# Lecture Notes: How Side-Chain Changes Reshape a Nanobody Interface

The target is a nonstructural protein from an unclassified member of the Microviridae, and the sequence shown may be one domain of it.

Target sequence: MILQIFSVRDVQAEAFMQPFFAPAIGAALRSLTDAVNDEKHEFSKHSSDYTLYHLGSFDDNTGMVIPEDTPKRIISCLELVMKTTN

Starting nanobody, the first running best: QVQLAESGGGLVQPGGSLRLSCSASGGTFDSGYSGWYRQAPGKQRELVASIFGTGDIKTNYADSVKGRFTISRDNVEKRVYLEMNNLKPEDTAVYYCNALIDDDLYWGQGTQVTVSS

The two are predicted to dock like this:
């Protein structure tokens, strides 16, 4: 199975957070959207500081990691915020 | 090369309806994520509606458009739609779509919607 490797970059820390796996970019986006719109999650609290990147893939049959040439920017967490009435 | 294009914008009176279409060329978006965004003059671009999934479909809407706008996807025609009803002057903006097409996220160039008497 090929897993995709992602990380969220935190502009305030000037660093990529611990990477995570998902089976596809859509699955990563769905999970990230839930986190961004959960008022208890850190991503909801400064969403413009966080950006999703795709880093590469992992084949669990061969153990090979195939990186992107450079981290590929997917979307800012700000773009996943659903505005609600205060 | 893959491109997204929006269509269906225009000038409409308050209370009117429009249907926006987002079409892919050079690929298919029968997976993952699609979204509609809008940007009014002098404002930040905002997510208006999103649609996830091919089996267990999930849609999300901004509070300002709930009950008036509907996002949908046609995998056969390779299109994403935004049905806009009961339009208000506040809905005036450039509307953009984005979508996953072959595991990459693409953005359209935008279509103008103007709600004015």
């Amino acid at each position: 199975m090929i897993l995709q490797i992602f990380s969220v970059r935190d502009v305030q820390a000037e660093a990529f957070m611990q990477p995570f796996f998902a089976p596809a970019i859509g699955a990563a986006l769905r999970s990230l959207t839930d986190a961004v719109n959960d008022e208890k999650h850190e991503f909801s609290k400064h969403s413009s500081d966080y950006t999703l990147y795709h880093l590469g893939s992992f084949d669990d049959n061969t153990g090979m990691v195939i990186p992107e040439d450079t981290p590929k920017r997917i979307i800012s967490c700000l773009e996943l915020v659903m505005k609600t009435t205060n | 090369q893959v491109q997204l294009a929006e269509s269906g914008g225009g000038l409409v009176q308050p209370g009117g309806s429009l249907r926006l279409s987002c079409s892919a060329s050079g690929g298919t978006f029968d997976s993952g994520y699609s979204g509609w965004y809008r940007q009014a003059p002098g404002k930040q671009r905002e997510l208006v509606a999103s649609i996830f999934g091919t089996g267990d479909i999930k849609t999300n809407y901004a509070d300002s458009v709930k009950g008036r706008f509907t996002i949908s996807r046609d995998n056969v025609e390779k299109r994403v739609y935004l049905e806009m009803n009961n339009l208000k002057p506040e809905d005036t903006a450039v509307y953009y779509c984005n979508a996953l097409i072959d595991d990459d996220l693409y953005w359209g160039q935008g279509t103008q919607v103007t709600v004015s008497s």

Every structure and every binding outcome below is computed by a model, not measured at the bench. Residues are numbered sequentially along each chain.

## 1. Tyr33Phe/Thr54Ile/Asp56Gly

Incorporating Tyr33Phe/Thr54Ile/Asp56Gly is predicted to leave affinity about the same, so the running best stays as it is. Position 33 is in CDR1; 54 and 56 are in CDR2. Phe33 keeps Tyr33's contact with the target's Leu29. Thr54 has no steady partner, whereas Ile54 rests against Gly26 and Ala27 and its backbone hydrogen-bonds to Arg30. Asp56 only grazes Arg30, and Gly56 loses even that. The gain at 54 may be offset elsewhere, but the three changes cannot be separated.

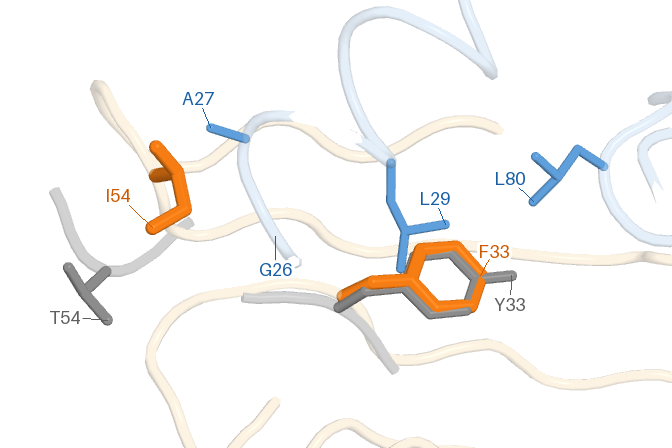
Close-up of Tyr33Phe and Thr54Ile near target residues Gly26, Ala27, Leu29 and Leu80, with the old side chains gray, the new ones orange and the target blue. These views use one predicted model apiece and draw its polar contacts as dashes; a bond that most other predictions lack is treated as absent in the text.

## 2. Lys58Val

On this prediction, Lys58Val would make binding far weaker, and the running best stands. Lys58, in CDR2, lies along the target's Arg30. With Val58 the model finds no placement it can trust, so no new contacts can be read. Two positive charges side by side are not an obvious match, so Lys58 probably contributes through the length of its chain, which valine lacks.

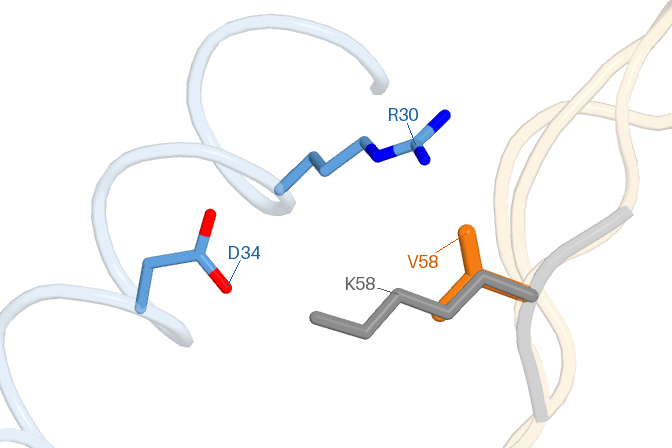
Close-up of Lys58Val, laid onto the earlier design's pose, with target residues Arg30 and Asp34.

## 3. Gly32Trp/Ser34Ala/Phe52Lys

Mutant Gly32Trp/Ser34Ala/Phe52Lys against the running best: predicted far worse, and not carried forward. In CDR1, Gly32 lightly touches the target's Gly26 and Ser34 has no steady contact. In CDR2, Phe52 covers Leu29, Arg30 and Thr33. The mutant has no reliable pose. A likely contributor is Lys52, which gives up an aromatic ring and brings a positive charge towards Arg30, but the bulky Trp32 could matter as well.

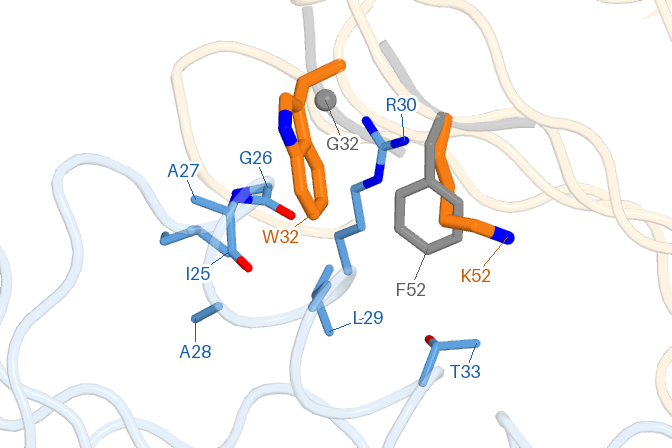
Close-up of Phe52Lys and Gly32Trp, laid onto the earlier design's pose, with target residues including Gly26, Leu29, Arg30 and Thr33.

## 4. Thr54Trp/Asp56Glu/Asp103Asn

The Thr54Trp/Asp56Glu/Asp103Asn variant is predicted to engage the target more strongly than the running best does, and all three changes are carried forward. In CDR2, Thr54 touches nothing steadily, while Trp54 spreads over the target's Pro23, Ala24 and Ala27. Asp56 grazes Arg30; at Glu56 the backbone hydrogen-bonds to it. In CDR3, Asp103 brushes Ile25 and Lys72, and the backbone of Asn103 hydrogen-bonds to Lys72. The large nonpolar surface of tryptophan plausibly suits the small, greasy residues it meets, though the mutant does not isolate its share.

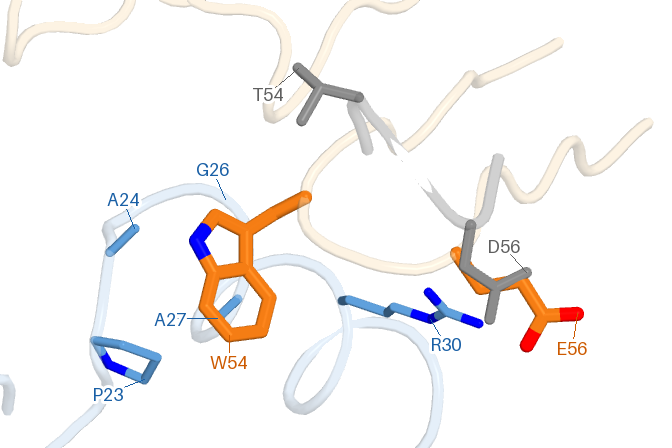
Close-up of Thr54Trp and Asp56Glu, with the old binder laid onto the new pose, near target residues Pro23, Ala24, Ala27 and Arg30.

## 5. Glu56Trp

Introduced into the running best, Glu56Trp produces a large predicted loss in binding to the target, and Glu56 is kept. This CDR2 residue hydrogen-bonds to the target's Arg30 through its backbone, and Trp56 keeps that bond. The listed contacts therefore do not explain the drop. One possibility is that removing a negative charge close to Arg30 is costly.

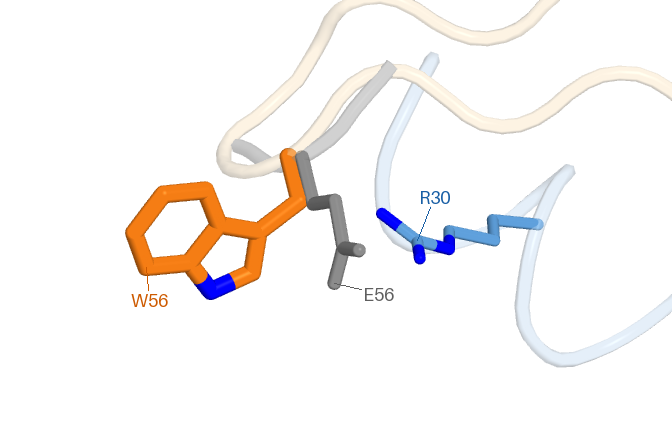
Close-up of Glu56Trp with target residue Arg30.

## 6. Phe52Leu/Asp104Gly

The predicted interface for Phe52Leu/Asp104Gly is likely far worse than that of the running best, which stays unchanged. Phe52, in CDR2, covers the target's Leu29, Arg30 and Thr33; Asp104, in CDR3, lies against Lys72. The mutant has no dependable pose. Leucine is greasy but not aromatic, and glycine offers no charge to Lys72, so either change could hurt.

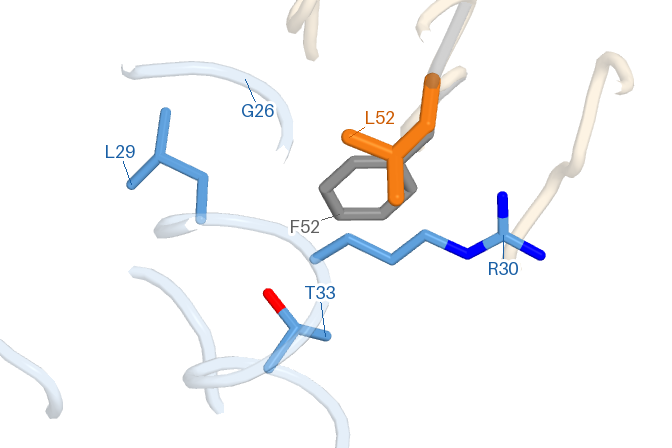
Close-up of Phe52Leu, laid onto the earlier design's pose, with target residues Gly26, Leu29, Arg30 and Thr33.

## 7. Asn98Phe/Asp104Gln

Incorporating Asn98Phe/Asp104Gln is predicted to reduce affinity greatly, so neither change is kept. Both positions are in CDR3. Asn98 makes slight contact with the target's Ile75, and Asp104 lies against Lys72. The model cannot place the mutant with confidence. Glutamine is polar but neutral, so it cannot pair with the charge on Lys72; Phe98 adds bulk, and its effect is not separable here.

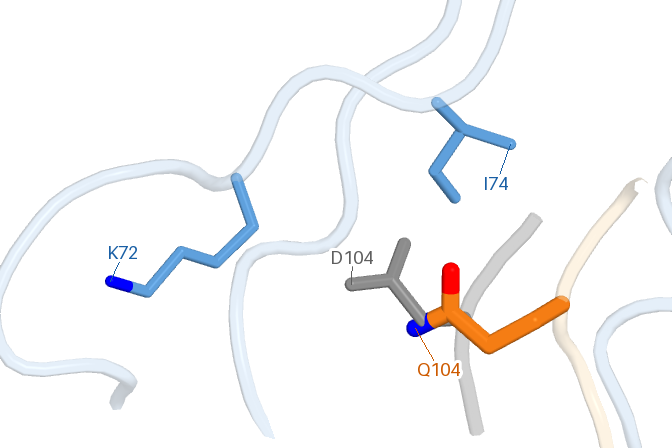
Close-up of Asp104Gln with target residues Lys72 and Ile74.

## 8. Leu100Phe

On this prediction, Leu100Phe would make binding weaker, and Leu100 remains. This CDR3 residue sits against the target's Ile25 and Leu29. Phe100 holds both and adds Ile74, while the binder's Tyr33 gains Leu80. In exchange, the binder's Leu105 loses Ile74. The larger ring may be displacing a neighbor, so a longer contact list at one position need not mean a better interface.

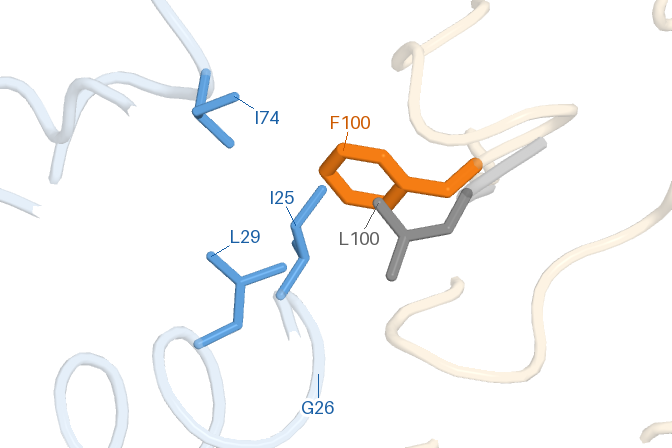
Close-up of Leu100Phe with target residues Ile25, Gly26, Leu29 and Ile74.

## 9. Ser50Val

Mutant Ser50Val against the running best: predicted better, and carried forward. Position 50, in CDR2, makes only light contact with the target's Met82 before and after. Elsewhere, the binder's Tyr33 gains Leu80, while Lys58 comes close to the like charge of Arg30, which should not help. A nonpolar valine probably suits the neighborhood of Met82 better than a polar serine.

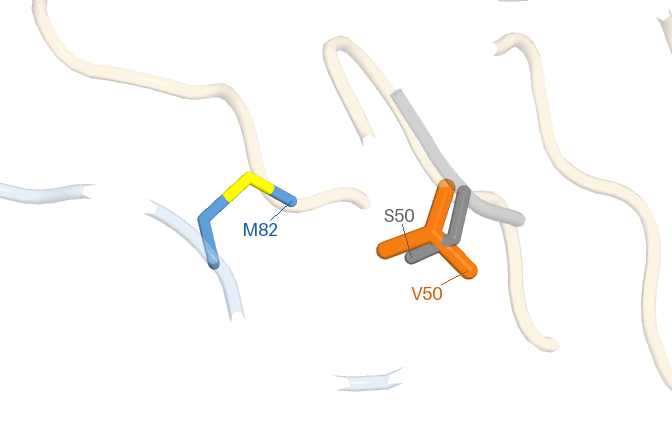
Close-up of Ser50Val with target residue Met82.

## 10. Asp104Glu/Leu105Ile

The Asp104Glu/Leu105Ile variant is predicted to engage the target more strongly than the running best does, and both CDR3 changes are carried forward. Glu104 keeps the salt bridge that Asp104 makes with the target's Lys72. Leu105 touches Ile75, and Ile105 reaches both Ile74 and Ile75. The binder's Leu100 meanwhile loses Leu29. The wider nonpolar contact at 105 may contribute, but the two changes are not tested apart.

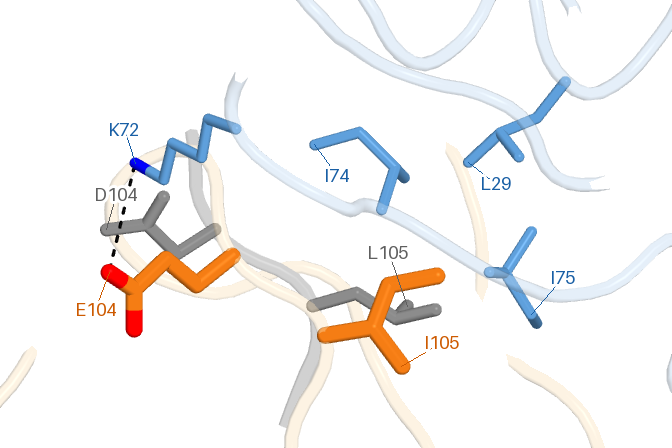
Close-up of Leu105Ile and Asp104Glu with target residues Leu29, Lys72, Ile74 and Ile75.

## 11. Val50Ile/Trp54Ile

Introduced into the running best, Val50Ile/Trp54Ile produces a predicted loss in binding to the target, and both CDR2 positions stay as they are. Ile50 lightly touches the target's Thr33 and Leu80 as well as Met82. Ile54 meets Gly26 and Ala27 but gives up Trp54's contacts with Pro23 and Ala24. The binder's Asn60 also loses Met82. The smaller side chain at 54 likely covers less of the target, although Val50Ile may share the blame.

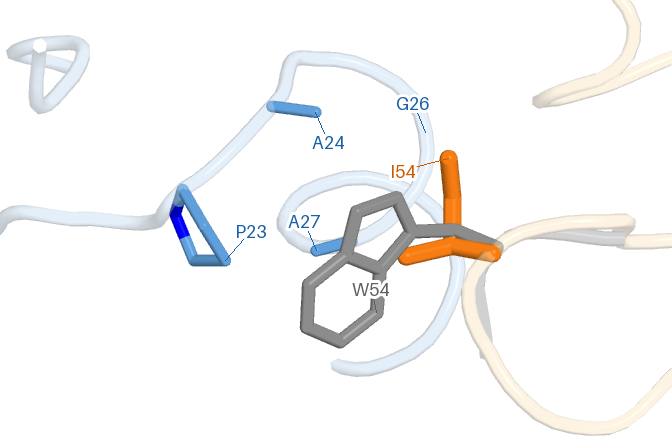
Close-up of Trp54Ile with target residues Pro23, Ala24, Gly26 and Ala27.

## 12. Tyr33Phe/Leu100Arg

The predicted interface for Tyr33Phe/Leu100Arg is likely far worse than that of the running best, which is retained. Tyr33 in CDR1 lies against the target's Leu29, and Leu100 in CDR3 against Ile25. The model settles on no trustworthy pose. Arginine puts a positive charge where leucine meets a greasy residue, a plausible cause that this pair alone cannot prove.

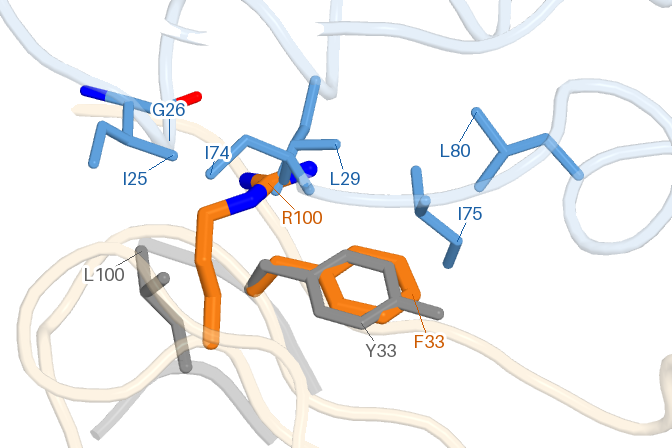
Close-up of Leu100Arg and Tyr33Phe, laid onto the earlier design's pose, with target residues including Ile25, Leu29, Ile74 and Leu80.

## 13. Tyr33Val/Phe52Glu

Incorporating Tyr33Val/Phe52Glu is predicted to reduce affinity greatly, so both aromatics stay. Tyr33 meets the target's Leu29, and Phe52 spans Leu29, Arg30 and Thr33. No reliable pose emerges for the mutant. Glu52 could in principle attract Arg30, but it is a poor substitute for a ring against Leu29. Both changes remove an aromatic, so the loss cannot be assigned to one.

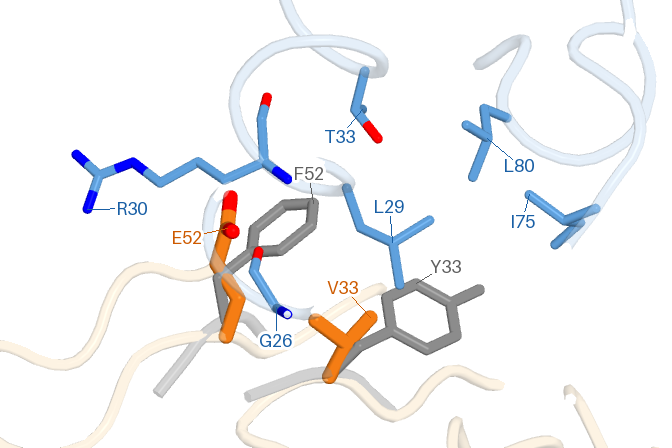
Close-up of Phe52Glu and Tyr33Val, laid onto the earlier design's pose, with target residues including Leu29, Arg30, Thr33 and Leu80.

## 14. Lys58Pro/Asn98Gly/Leu100Arg

On this prediction, Lys58Pro/Asn98Gly/Leu100Arg would make binding far weaker, and none of the three is kept. Lys58 lies along the target's Arg30, Asn98 brushes Ile75, and Leu100 sits against Ile25. The mutant's pose is too uncertain to read. Proline cannot extend along Arg30 as lysine does, and arginine again brings charge to a nonpolar spot; the shares remain unknown.

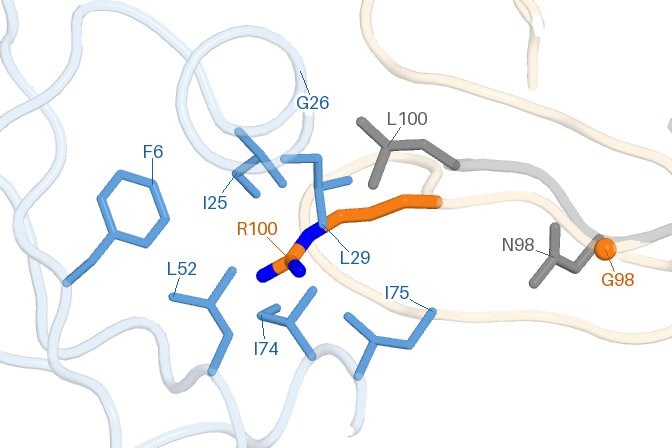
Close-up of Leu100Arg and Asn98Gly, laid onto the earlier design's pose, with target residues including Ile25, Leu29, Ile74 and Ile75.

## 15. Leu100Tyr

Mutant Leu100Tyr against the running best: predicted far worse, so Leu100 remains. Tyr100 still touches the target's Ile25, and the binder's Trp54 gains Gly26, but the binder's Asn103 loses Ile25. That modest exchange does not fully account for so large a drop. Tyrosine's extra size and polar hydroxyl may be unwelcome here.

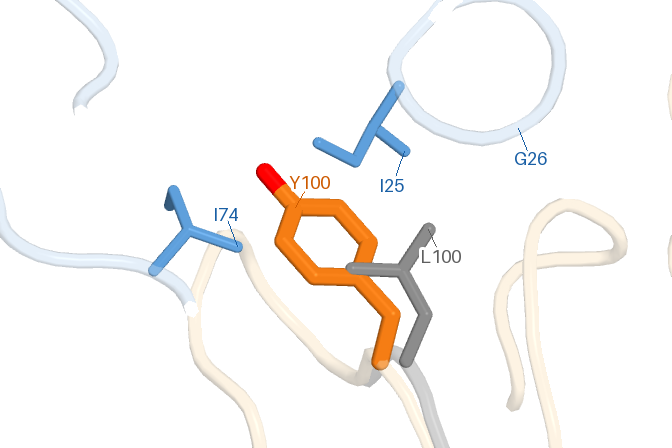
Close-up of Leu100Tyr with target residues Ile25, Gly26 and Ile74.

## 16. Val50Met/Lys58Ala

The Val50Met/Lys58Ala variant is predicted to engage the target less strongly than the running best does, and it is set aside. Met50 makes fuller contact, reaching the target's Thr33 and Met82. Ala58, however, only skims Arg30, where Lys58 lies along it, and the binder's Asn60 loses Met82. The short alanine probably gives up useful coverage, but Val50Met is not cleared.

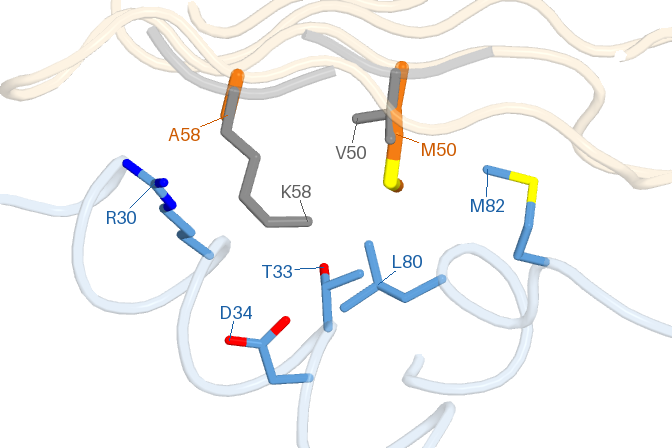
Close-up of Val50Met and Lys58Ala with target residues including Arg30, Thr33, Leu80 and Met82.

## 17. Tyr33Phe

Introduced into the running best, Tyr33Phe produces about no net predicted change in binding to the target, and Tyr33 stays. Phe33 keeps Leu29 and adds Leu80. The tyrosine hydroxyl therefore seems dispensable. This single change also sheds light on mutant 12: with Tyr33Phe nearly neutral alone, Leu100Arg is the likelier source of that large loss.

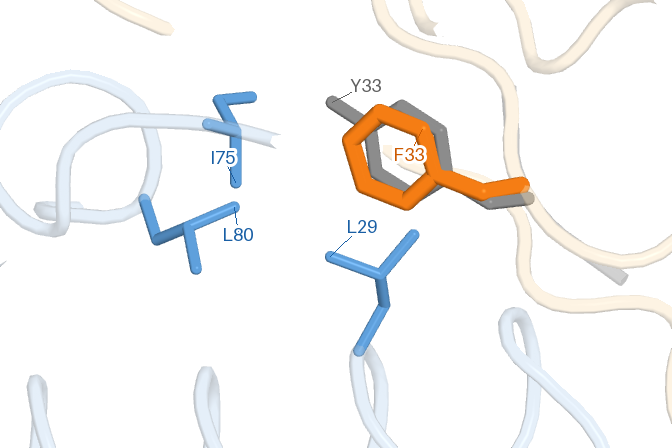
Close-up of Tyr33Phe with target residues Leu29, Ile75 and Leu80.

## 18. Val50Phe/Trp54Tyr/Ile105Trp

The predicted interface for Val50Phe/Trp54Tyr/Ile105Trp is likely far worse than that of the running best, which stands. Val50 skims the target's Met82, Trp54 covers Pro23, Ala24 and Ala27, and Ile105 fits against Ile74 and Ile75. The model offers no dependable pose. Greatly enlarging 50 and 105 may cause crowding, but the three changes are not separable.

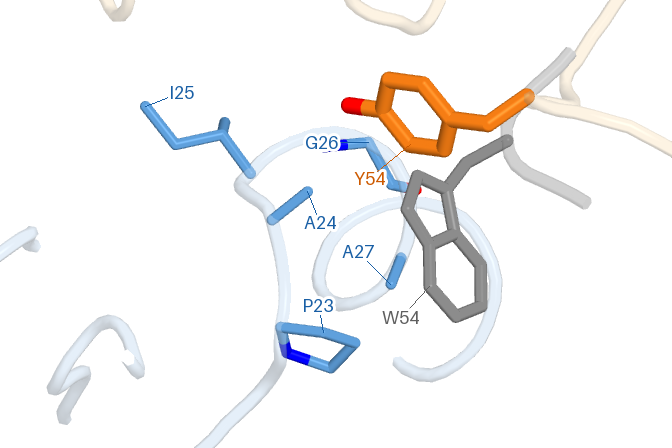
Close-up of Trp54Tyr, laid onto the earlier design's pose, with target residues Pro23, Ala24, Ile25, Gly26 and Ala27.

## 19. Tyr33Gln/Glu56Val/Asp102Asn

Incorporating Tyr33Gln/Glu56Val/Asp102Asn is predicted to reduce affinity greatly, so no change is carried forward. Tyr33 rests against the target's Leu29, Glu56 hydrogen-bonds through its backbone to Arg30, and Asp102 in CDR3 lightly touches Lys72. The mutant has no trustworthy pose. Gln33 swaps an aromatic for a polar chain beside Leu29, and the other two changes each remove a negative charge near a positive residue. Any of these could contribute.

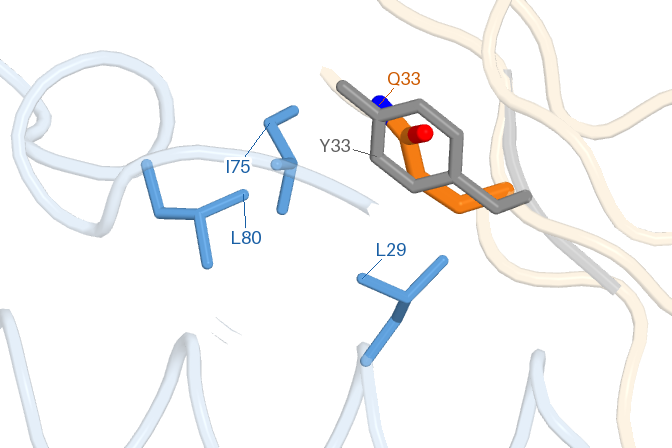
Close-up of Tyr33Gln with target residues Leu29, Ile75 and Leu80.

## The final design

The overall best is the running best after mutant 10. It carries Ser50Val, Thr54Trp, Asp56Glu, Asp103Asn, Asp104Glu and Leu105Ile, and is predicted to bind far better than the starting design.

Final nanobody: QVQLAESGGGLVQPGGSLRLSCSASGGTFDSGYSGWYRQAPGKQRELVAVIFGWGEIKTNYADSVKGRFTISRDNVEKRVYLEMNNLKPEDTAVYYCNALIDNEIYWGQGTQVTVSS

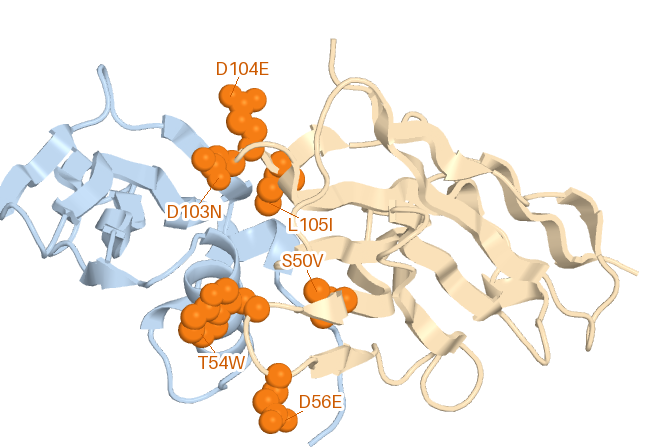
The whole final complex, with the target pale blue, the binder pale orange and the side chains that differ from the start shown as orange spheres.

## What this target wants from a binder

The predictions favor a nonpolar center with charged contacts around it. At 33, an aromatic serves well against the target's Leu29, and tyrosine and phenylalanine are nearly interchangeable. At 52, keep phenylalanine: leucine, lysine and glutamate all appear in much weaker mutants, though always alongside other changes. At 54, tryptophan's broad cover of Pro23, Ala24 and Ala27 looks favorable, again without a test in isolation.

Position 100 gives the clearest lesson. Leucine suits Ile25; phenylalanine and tyrosine are each worse alone, and arginine appears only in far weaker mutants. At 105, isoleucine fits Ile74 and Ile75. At 50, valine beats serine, while larger replacements occur only in losing combinations.

Charge matters at the edges. At 104, an acid should face Lys72; neutral replacements accompany large losses. At 56, glutamate is favored over tryptophan, though the contacts do not say why. At 58, lysine's long chain is worth keeping beside Arg30, since valine alone is far worse.

Framework contacts complete the interface, though no mutant tests them: Arg45 forms a salt bridge with Glu79, Tyr37 hydrogen-bonds to that residue's backbone, Leu47 covers Leu80 and Met82, and Asp63 engages Lys83, Thr84 and Thr85. The predictions advise against putting charge into the nonpolar center, trimming Lys58, or judging a change by its number of contacts alone.